# Designing a minibinder for a PapB/FocB family regulator

This site on the Escherichia coli PapB/FocB family fimbrial expression transcriptional regulator mixes oily side chains with charged and polar ones. A binder must cover the first without stranding the second away from water. All structures and binding effects here are computer predictions, not laboratory measurements.

Target: MRQFLFMANDSDRYINAGCMTDVHFEGLVLISSIHSKKTINALREYLVNGISRKDACKKHNVSQGYFSVCLKKVREANNCASKLAAYYYR

Starting binder, 88 residues: SKLRRALRKVFKTAGGNLEAKAAALYMSVSAYEIIFRGLITQEEMLAEVDEYFAENPEFAKKIDKELFKELMRVLFEVVDEEKAAENQ

Predicted starting complex, target first:
């Protein structure tokens, strides 16, 4: 097993501003089936670039309510994927 | 983006296998970090992928090795572009 290709990436409940790299974000968006370009861009501003959710939503013309629904989808995908990935390599 | 497109190609071959997609994703997250830190060359990474796929046939059945290697090449490009942008 090549452990440096699979560094420990613990299940993280800290889905917040600036919490992830762009590759991590892009993979979660694909798993979550979020398709709206403006919503994806707002989520990236928040999760990758650390912009507040209010400012990210304003910049990209996304309601904060819909943003919260999609952010929940990303959180759920992250929690599921991190647990499955760890199990797969046991 | 070229990153999203490369990820989508890898994920598409896994179909509905969420476990395989999750593994490929987190391998890519780890690979990005190692590449960004300058801890591996592209040649070394592609060789490690070849070895991993040979050692893990169940994963190799679900994830296309050549598409995953292309994703690794894209990660090197992304890191190079990001580091070049930091010099602006």
């Amino acid at each position: 097993m090549r452990q440096f290709l699979f560094m420990a990436n613990d299940s993280d409940r800290y889905i917040n501003a600036g919490c992830m790299t762009d590759v991590h974000f892009e993979g979660l968006v694909l798993i979550s089936s979020i398709h709206s370009k403006k919503t994806i861009n707002a989520l990236r501003e928040y999760l990758v670039n650390g912009i507040s959710r209010k400012d990210a939503c304003k910049k990209h013309n996304v309601s904060q309510g819909y943003f919260s629904v999609c952010l929940k989808k990303v959180r759920e995908a992250n929690n599921c994927a991190s647990k499955l990935a760890a199990y797969y390599y046991r | 983006s070229k990153l999203r497109r490369a990820l989508r190609k890898v994920f598409k071959t896994a179909g509905g296998n969420l476990e395989a997609k999750a593994a490929a994703l987190y391998m890519s997250v780890s690979a990005y970090e190692i590449i960004f830190r300058g801890l591996i060359t592209q040649e070394e990474m592609l060789a490690e992928v070849d070895e991993y796929f040979a050692e893990n046939p169940e994963f190799a059945k679900k994830i296309d090795k050549e598409l995953f290697k292309e994703l690794m090449r894209v990660l090197f490009e992304v890191v190079d572009e990001e580091k070049a942008a930091e010099n602006q």

Each design changes the reference, the best binder so far. Residues belong to the binder unless called the target's.

## Design 1

Is the E51Q, L75E design predicted to bind better, worse or the same?

Result: Worse. No reliable pose emerges. E51 in helix 3 has no steady contact to lose, but L75 in helix 5 covers target V23, where a charge probably fits badly.

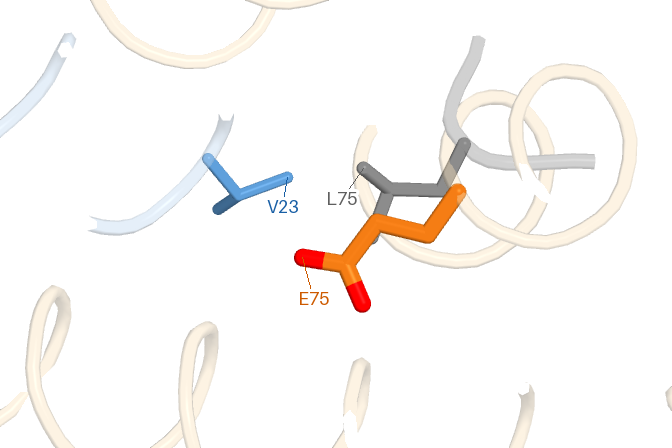
L75E near target V23, with old side chains gray, new ones orange and target residues blue. These views use one predicted model apiece and draw its polar contacts as dashes; a bond that most other predictions lack is treated as absent in the text.

## Design 2

Can L3V, R4Y, L25D and R37P be regarded as beneficial for predicted binding?

Result: No, they are highly detrimental. The binder's placement becomes uncertain. In helix 1, L3 meets target D22 and V23, and R4 pairs with target E26. In helix 2, L25 lies against target G27 and L28, while R37 has no steady partner. Losing a salt bridge, burying aspartate or putting proline in a helix could each hurt.

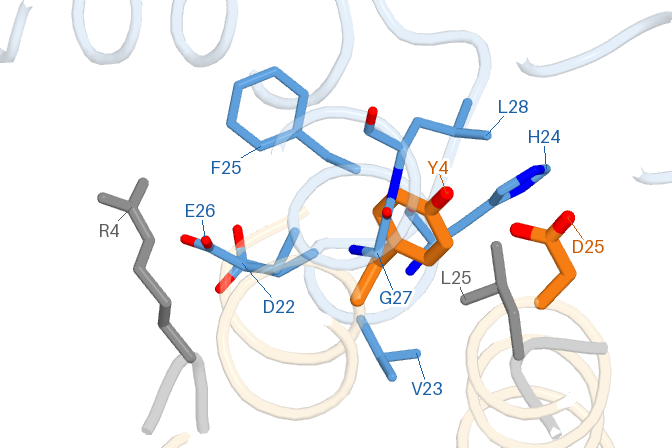
R4Y and L25D overlaid on the reference pose, near target E26, G27 and L28.

## Design 3

Would you keep or drop S30E, E51R, Y52K and F59L?

Result: Drop them; predicted binding suffers greatly. The model cannot settle on a pose. In the reference, S30 (helix 2) hydrogen-bonds to the target's M7 backbone, Y52 (helix 3) touches target L5, and F59 (helix 4) meets target Y88. New charges and lost rings may spoil this packing.

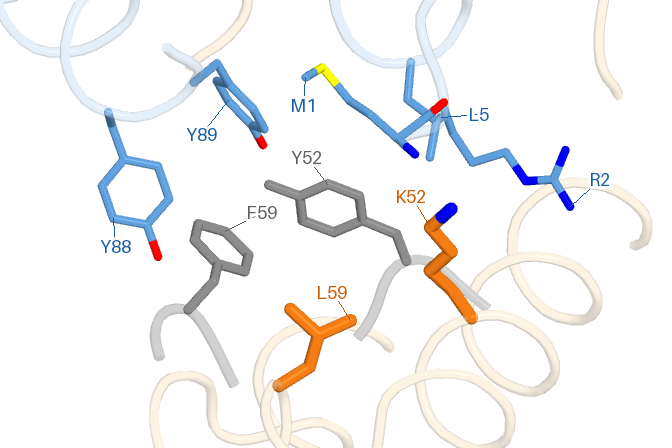
Y52K and F59L overlaid on the reference pose, near target L5 and Y88.

## Design 4

Could V29Y and Y32K give a tighter predicted hold?

Result: No, a much looser one. No convincing complex forms. Both sit in helix 2, V29 against target H24 and Y32 against target T21 and V23. Crowding at 29 or lost packing at 32 could be responsible.

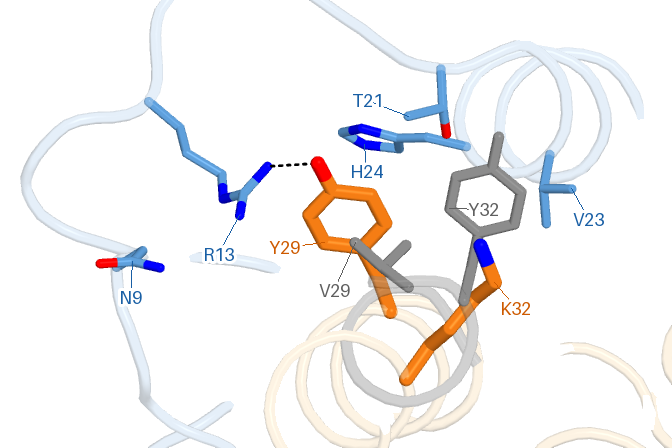
V29Y and Y32K near target T21, V23 and H24.

## Design 5

Is predicted binding better, worse or the same with Y26G and Y52I?

Result: Far worse. The pose is unresolved. Y26 in helix 2 lies against target H24, A81, S82 and A85, hydrogen-bonding to target H24 and N78. Glycine probably leaves a cavity and weakens the helix, though Y52I also removes a ring.

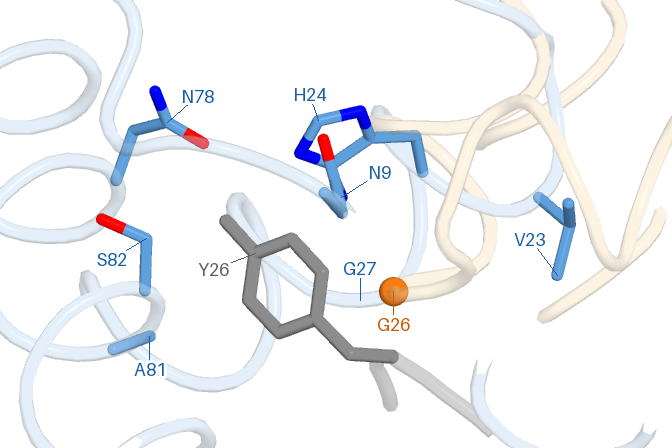
Y26G overlaid on the reference pose, near target H24, N78 and A81.

## Design 6

Are L3N, F11W, Y26N and L75M expected to benefit binding?

Result: No, they are very harmful. The model finds no dependable arrangement. F11 in helix 1 covers target G27, L30 and I31, where tryptophan may be too large. The asparagines also give up nonpolar surface, and methionine alters the contact with target V23, so blame is hard to assign.

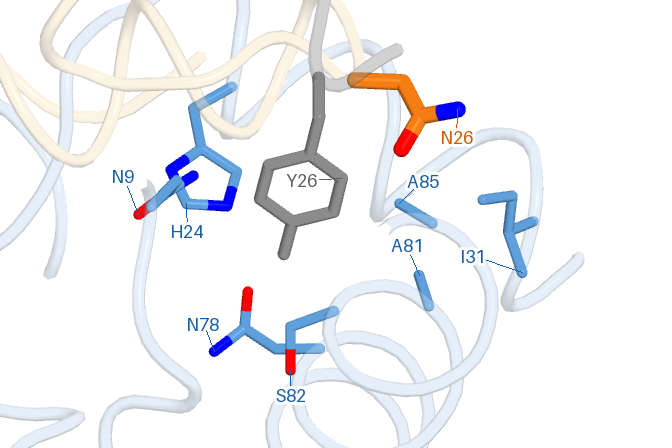
Y26N overlaid on the reference pose, near target H24, N78 and A81.

## Design 7

Would you keep or drop Y32K alone?

Result: Keep it; predicted binding improves. Lysine gives up tyrosine's contact with target T21 but still packs against target V23 and adds a salt bridge to target D22. That apparently outweighs the binder's E82 now lying near the same acid. It also implicates V29Y in design 4's loss. This becomes the reference.

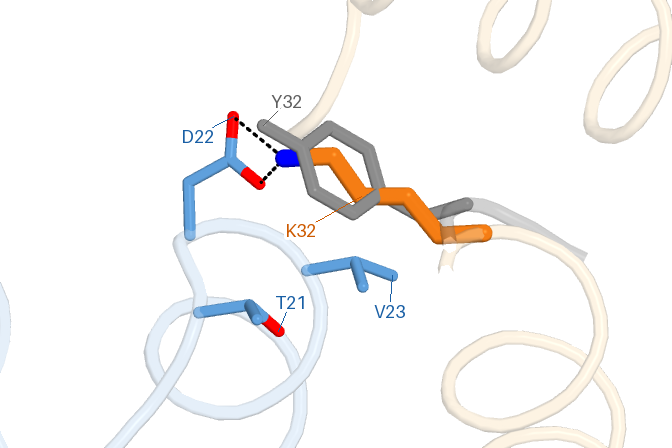
Y32K near target T21, D22 and V23.

## Design 8

Could E19V and N56R tighten the modelled hold?

Result: No, it stays similar. In helix 2, valine touches target L84 and Y88, as glutamate does. Loop residue 56, previously without a steady partner, only grazes target Y88 and R90, while R8 loses target L30. Neither change is carried forward here.

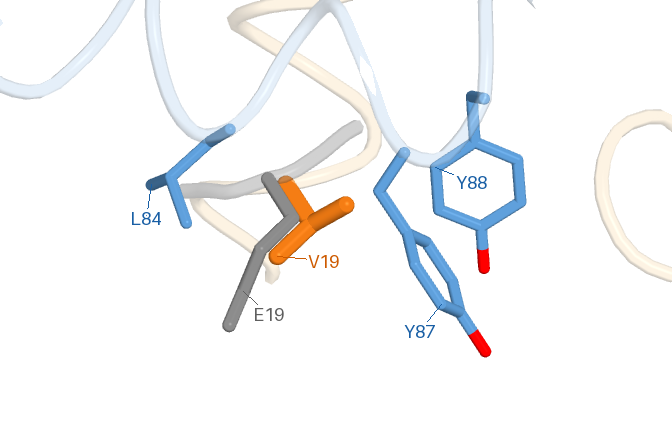
E19V near target L84, Y87 and Y88.

## Design 9

Do S30N and Y52F make predicted binding better, worse or the same?

Result: Worse. Position 30 trades packing on target F4 for a hydrogen bond to the target's M7 backbone. Position 52 loses its hydrogen bond to the target's Y88 backbone and touches target F6 instead. These exchanges do not clearly explain the decline.

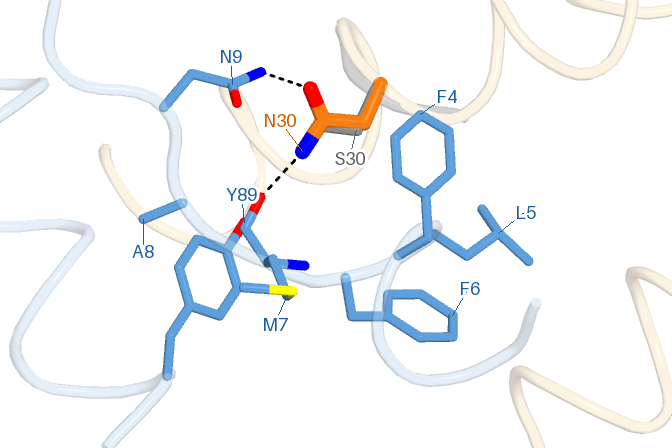
S30N near target F4, L5 and M7.

## Design 10

Can E19V, Y26F, Y52F and N56R be considered beneficial in the prediction?

Result: Yes, strongly. F26 keeps tyrosine's packing without its hydrogen bonds, and V19 reaches target Y87 as well as L84 and Y88. F52 rests on target Y89, while R56 packs against target Y88 and takes over the backbone hydrogen bond from Y52. Only Y26F is untried before, but the changes may cooperate, so none earns sole credit. All four enter the reference.

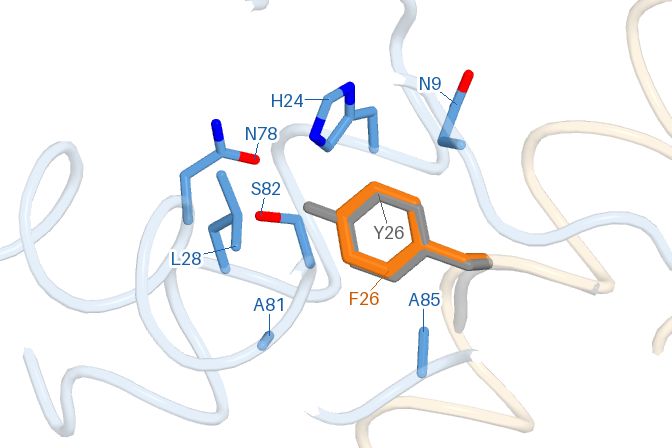
Y26F near target H24, N78, A81 and A85.

## Design 11

Would you keep or drop L18F and E51K?

Result: Keep them; predicted binding improves. In helix 2, F18 retains leucine's contacts with target I31 and L84 and adds target C80 and A81. K51 forfeits the salt bridge that E51 makes to target R2 in the reference, and A22 loses target L84. Fuller packing by the ring plausibly compensates, though it is not tested alone. Both changes join the reference.

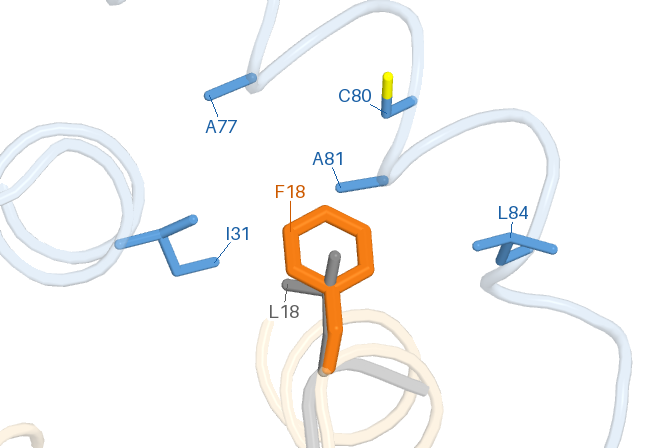
L18F near target I31, C80, A81 and L84.

## Design 12

Could V19I, A20Y, R56M and L75I give a tighter computed grip?

Result: No, a far looser one. The pose becomes unreliable. V19 and A20 in helix 2 already meet target Y88, so larger residues may crowd it. Methionine cannot supply R56's side-chain hydrogen bond, and isoleucine reshapes the contact with target V23.

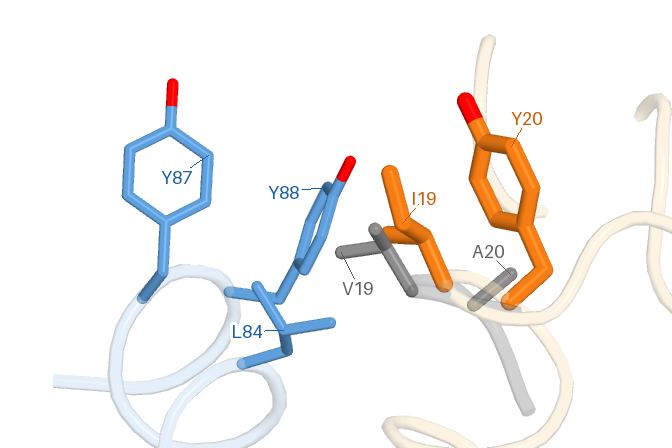
V19I and A20Y near target L84, Y87 and Y88.

## Design 13

Is the M27Q, L39E design expected to bind better, worse or the same?

Result: Much worse. The model cannot place it with assurance. M27 in helix 2 packs against target L5, while loop residue L39 only brushes target R2. Polar replacements may weaken that packing or the binder's own fold.

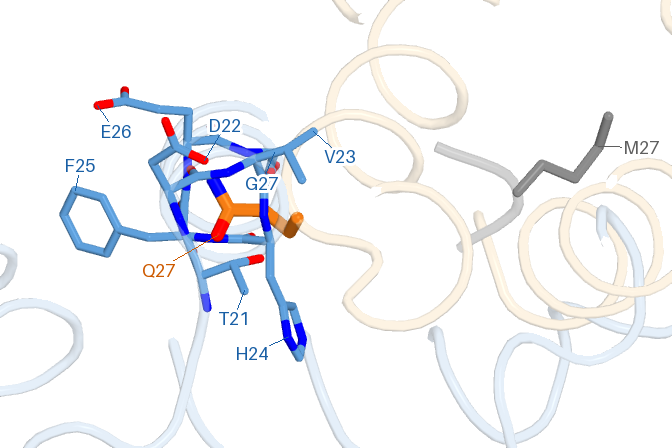
M27Q overlaid on the reference pose, with target V23, H24 and G27.

## Design 14

Can L75K be regarded as helpful for predicted binding?

Result: No, it is severely detrimental. No trustworthy pose remains. With design 1, this single change suggests that position 75, against target V23, tolerates neither charge.

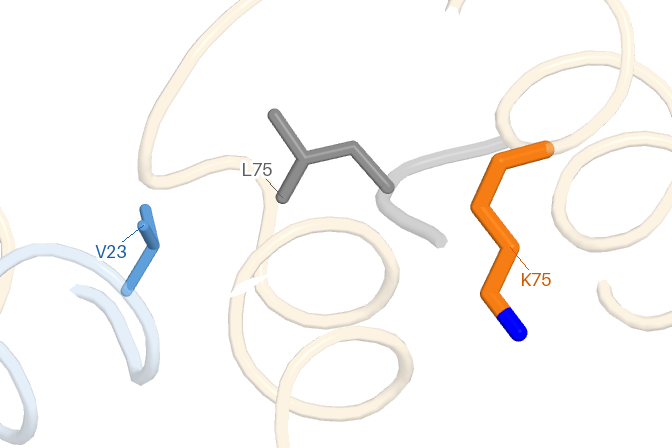
L75K overlaid on the reference pose, near target V23.

## Design 15

Would you keep or drop V19E, F26Y, K32Y and E33D?

Result: Drop them; predicted binding falls sharply. E19 loses target Y87 and Y88, Y32 gives up the salt bridge to target D22, and R56 loses its hydrogen bond. Position 33 in helix 2 has no steady contact either way. Y26 regains hydrogen bonds to target H24 and N78, apparently without offsetting the losses.

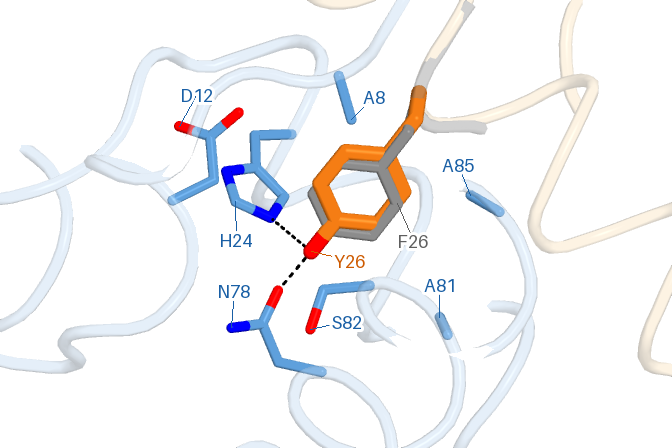
F26Y near target D12, H24 and N78.

## Design 16

Could F18I, V19E, F26Y and S30N strengthen the predicted hold?

Result: No, it is much weaker. I18 loses target C80 and A81, and E19 again loses the target's tyrosines. Y26 and N30 gain hydrogen bonds, to target H24 and N78 and the target's M7 backbone respectively. These seem a poor exchange for nonpolar packing.

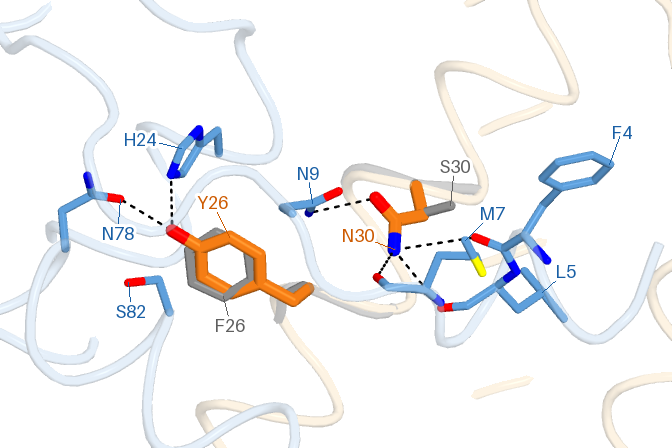
F26Y and S30N near target M7, H24 and N78.

## Design 17

Are N17M and F52N better, worse or the same for modelled binding?

Result: Far worse. The docking is uncertain. Loop residue N17 only skims target Y88, whereas F52 packs against target Y89. Losing that ring is a plausible cause, though N17M may contribute.

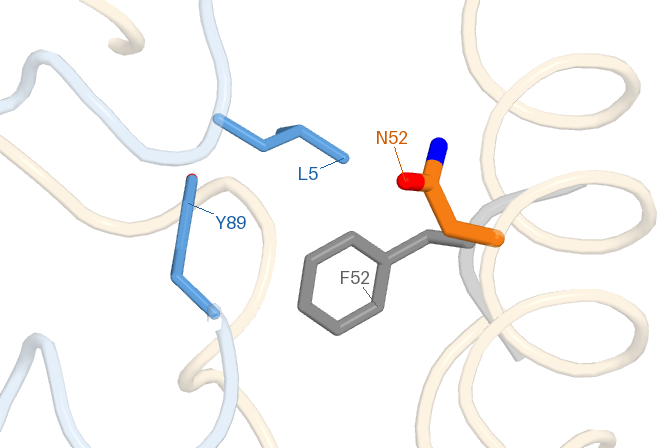
F52N overlaid on the reference pose, near target L5 and Y89.

## What this target wants

The best binder is design 11, carrying L18F, E19V, Y26F, Y32K, E51K, Y52F and N56R. It is predicted to bind far better than the start, with a confidently modelled interface.

Final binder: SKLRRALRKVFKTAGGNFVAKAAALFMSVSAKEIIFRGLITQEEMLAEVDKFFAERPEFAKKIDKELFKELMRVLFEVVDEEKAAENQ

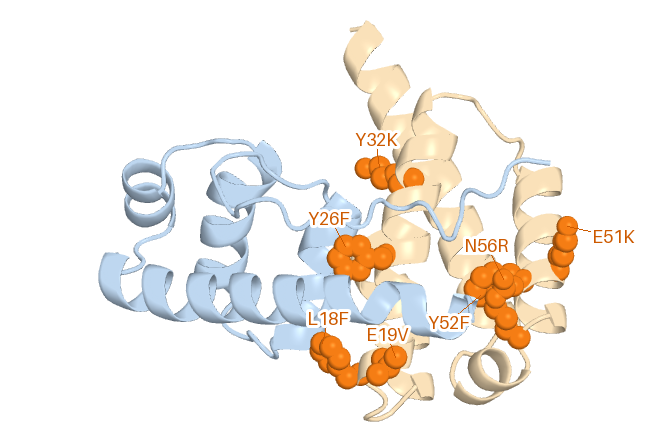
The final complex, target pale blue and binder pale orange, with changed side chains as orange spheres.

The predictions favor a largely nonpolar helix 2: phenylalanines at 18 and 26 against the target's helix around A81, valine at 19 by target L84, Y87 and Y88, and compact V29 beside target H24. F11, L25, M27 and L75 extend this surface, while F52 and F59 meet target Y89 and Y88.

They favor positive side chains with specific partners: R4 with target E26, K32 with target D22, and R56 with the target's Y88 backbone. They disfavor charge at 75 and, less certainly because changes come in groups, extra bulk at 20 or 29, small residues at 26, and hydrogen bonds gained at the expense of nonpolar packing.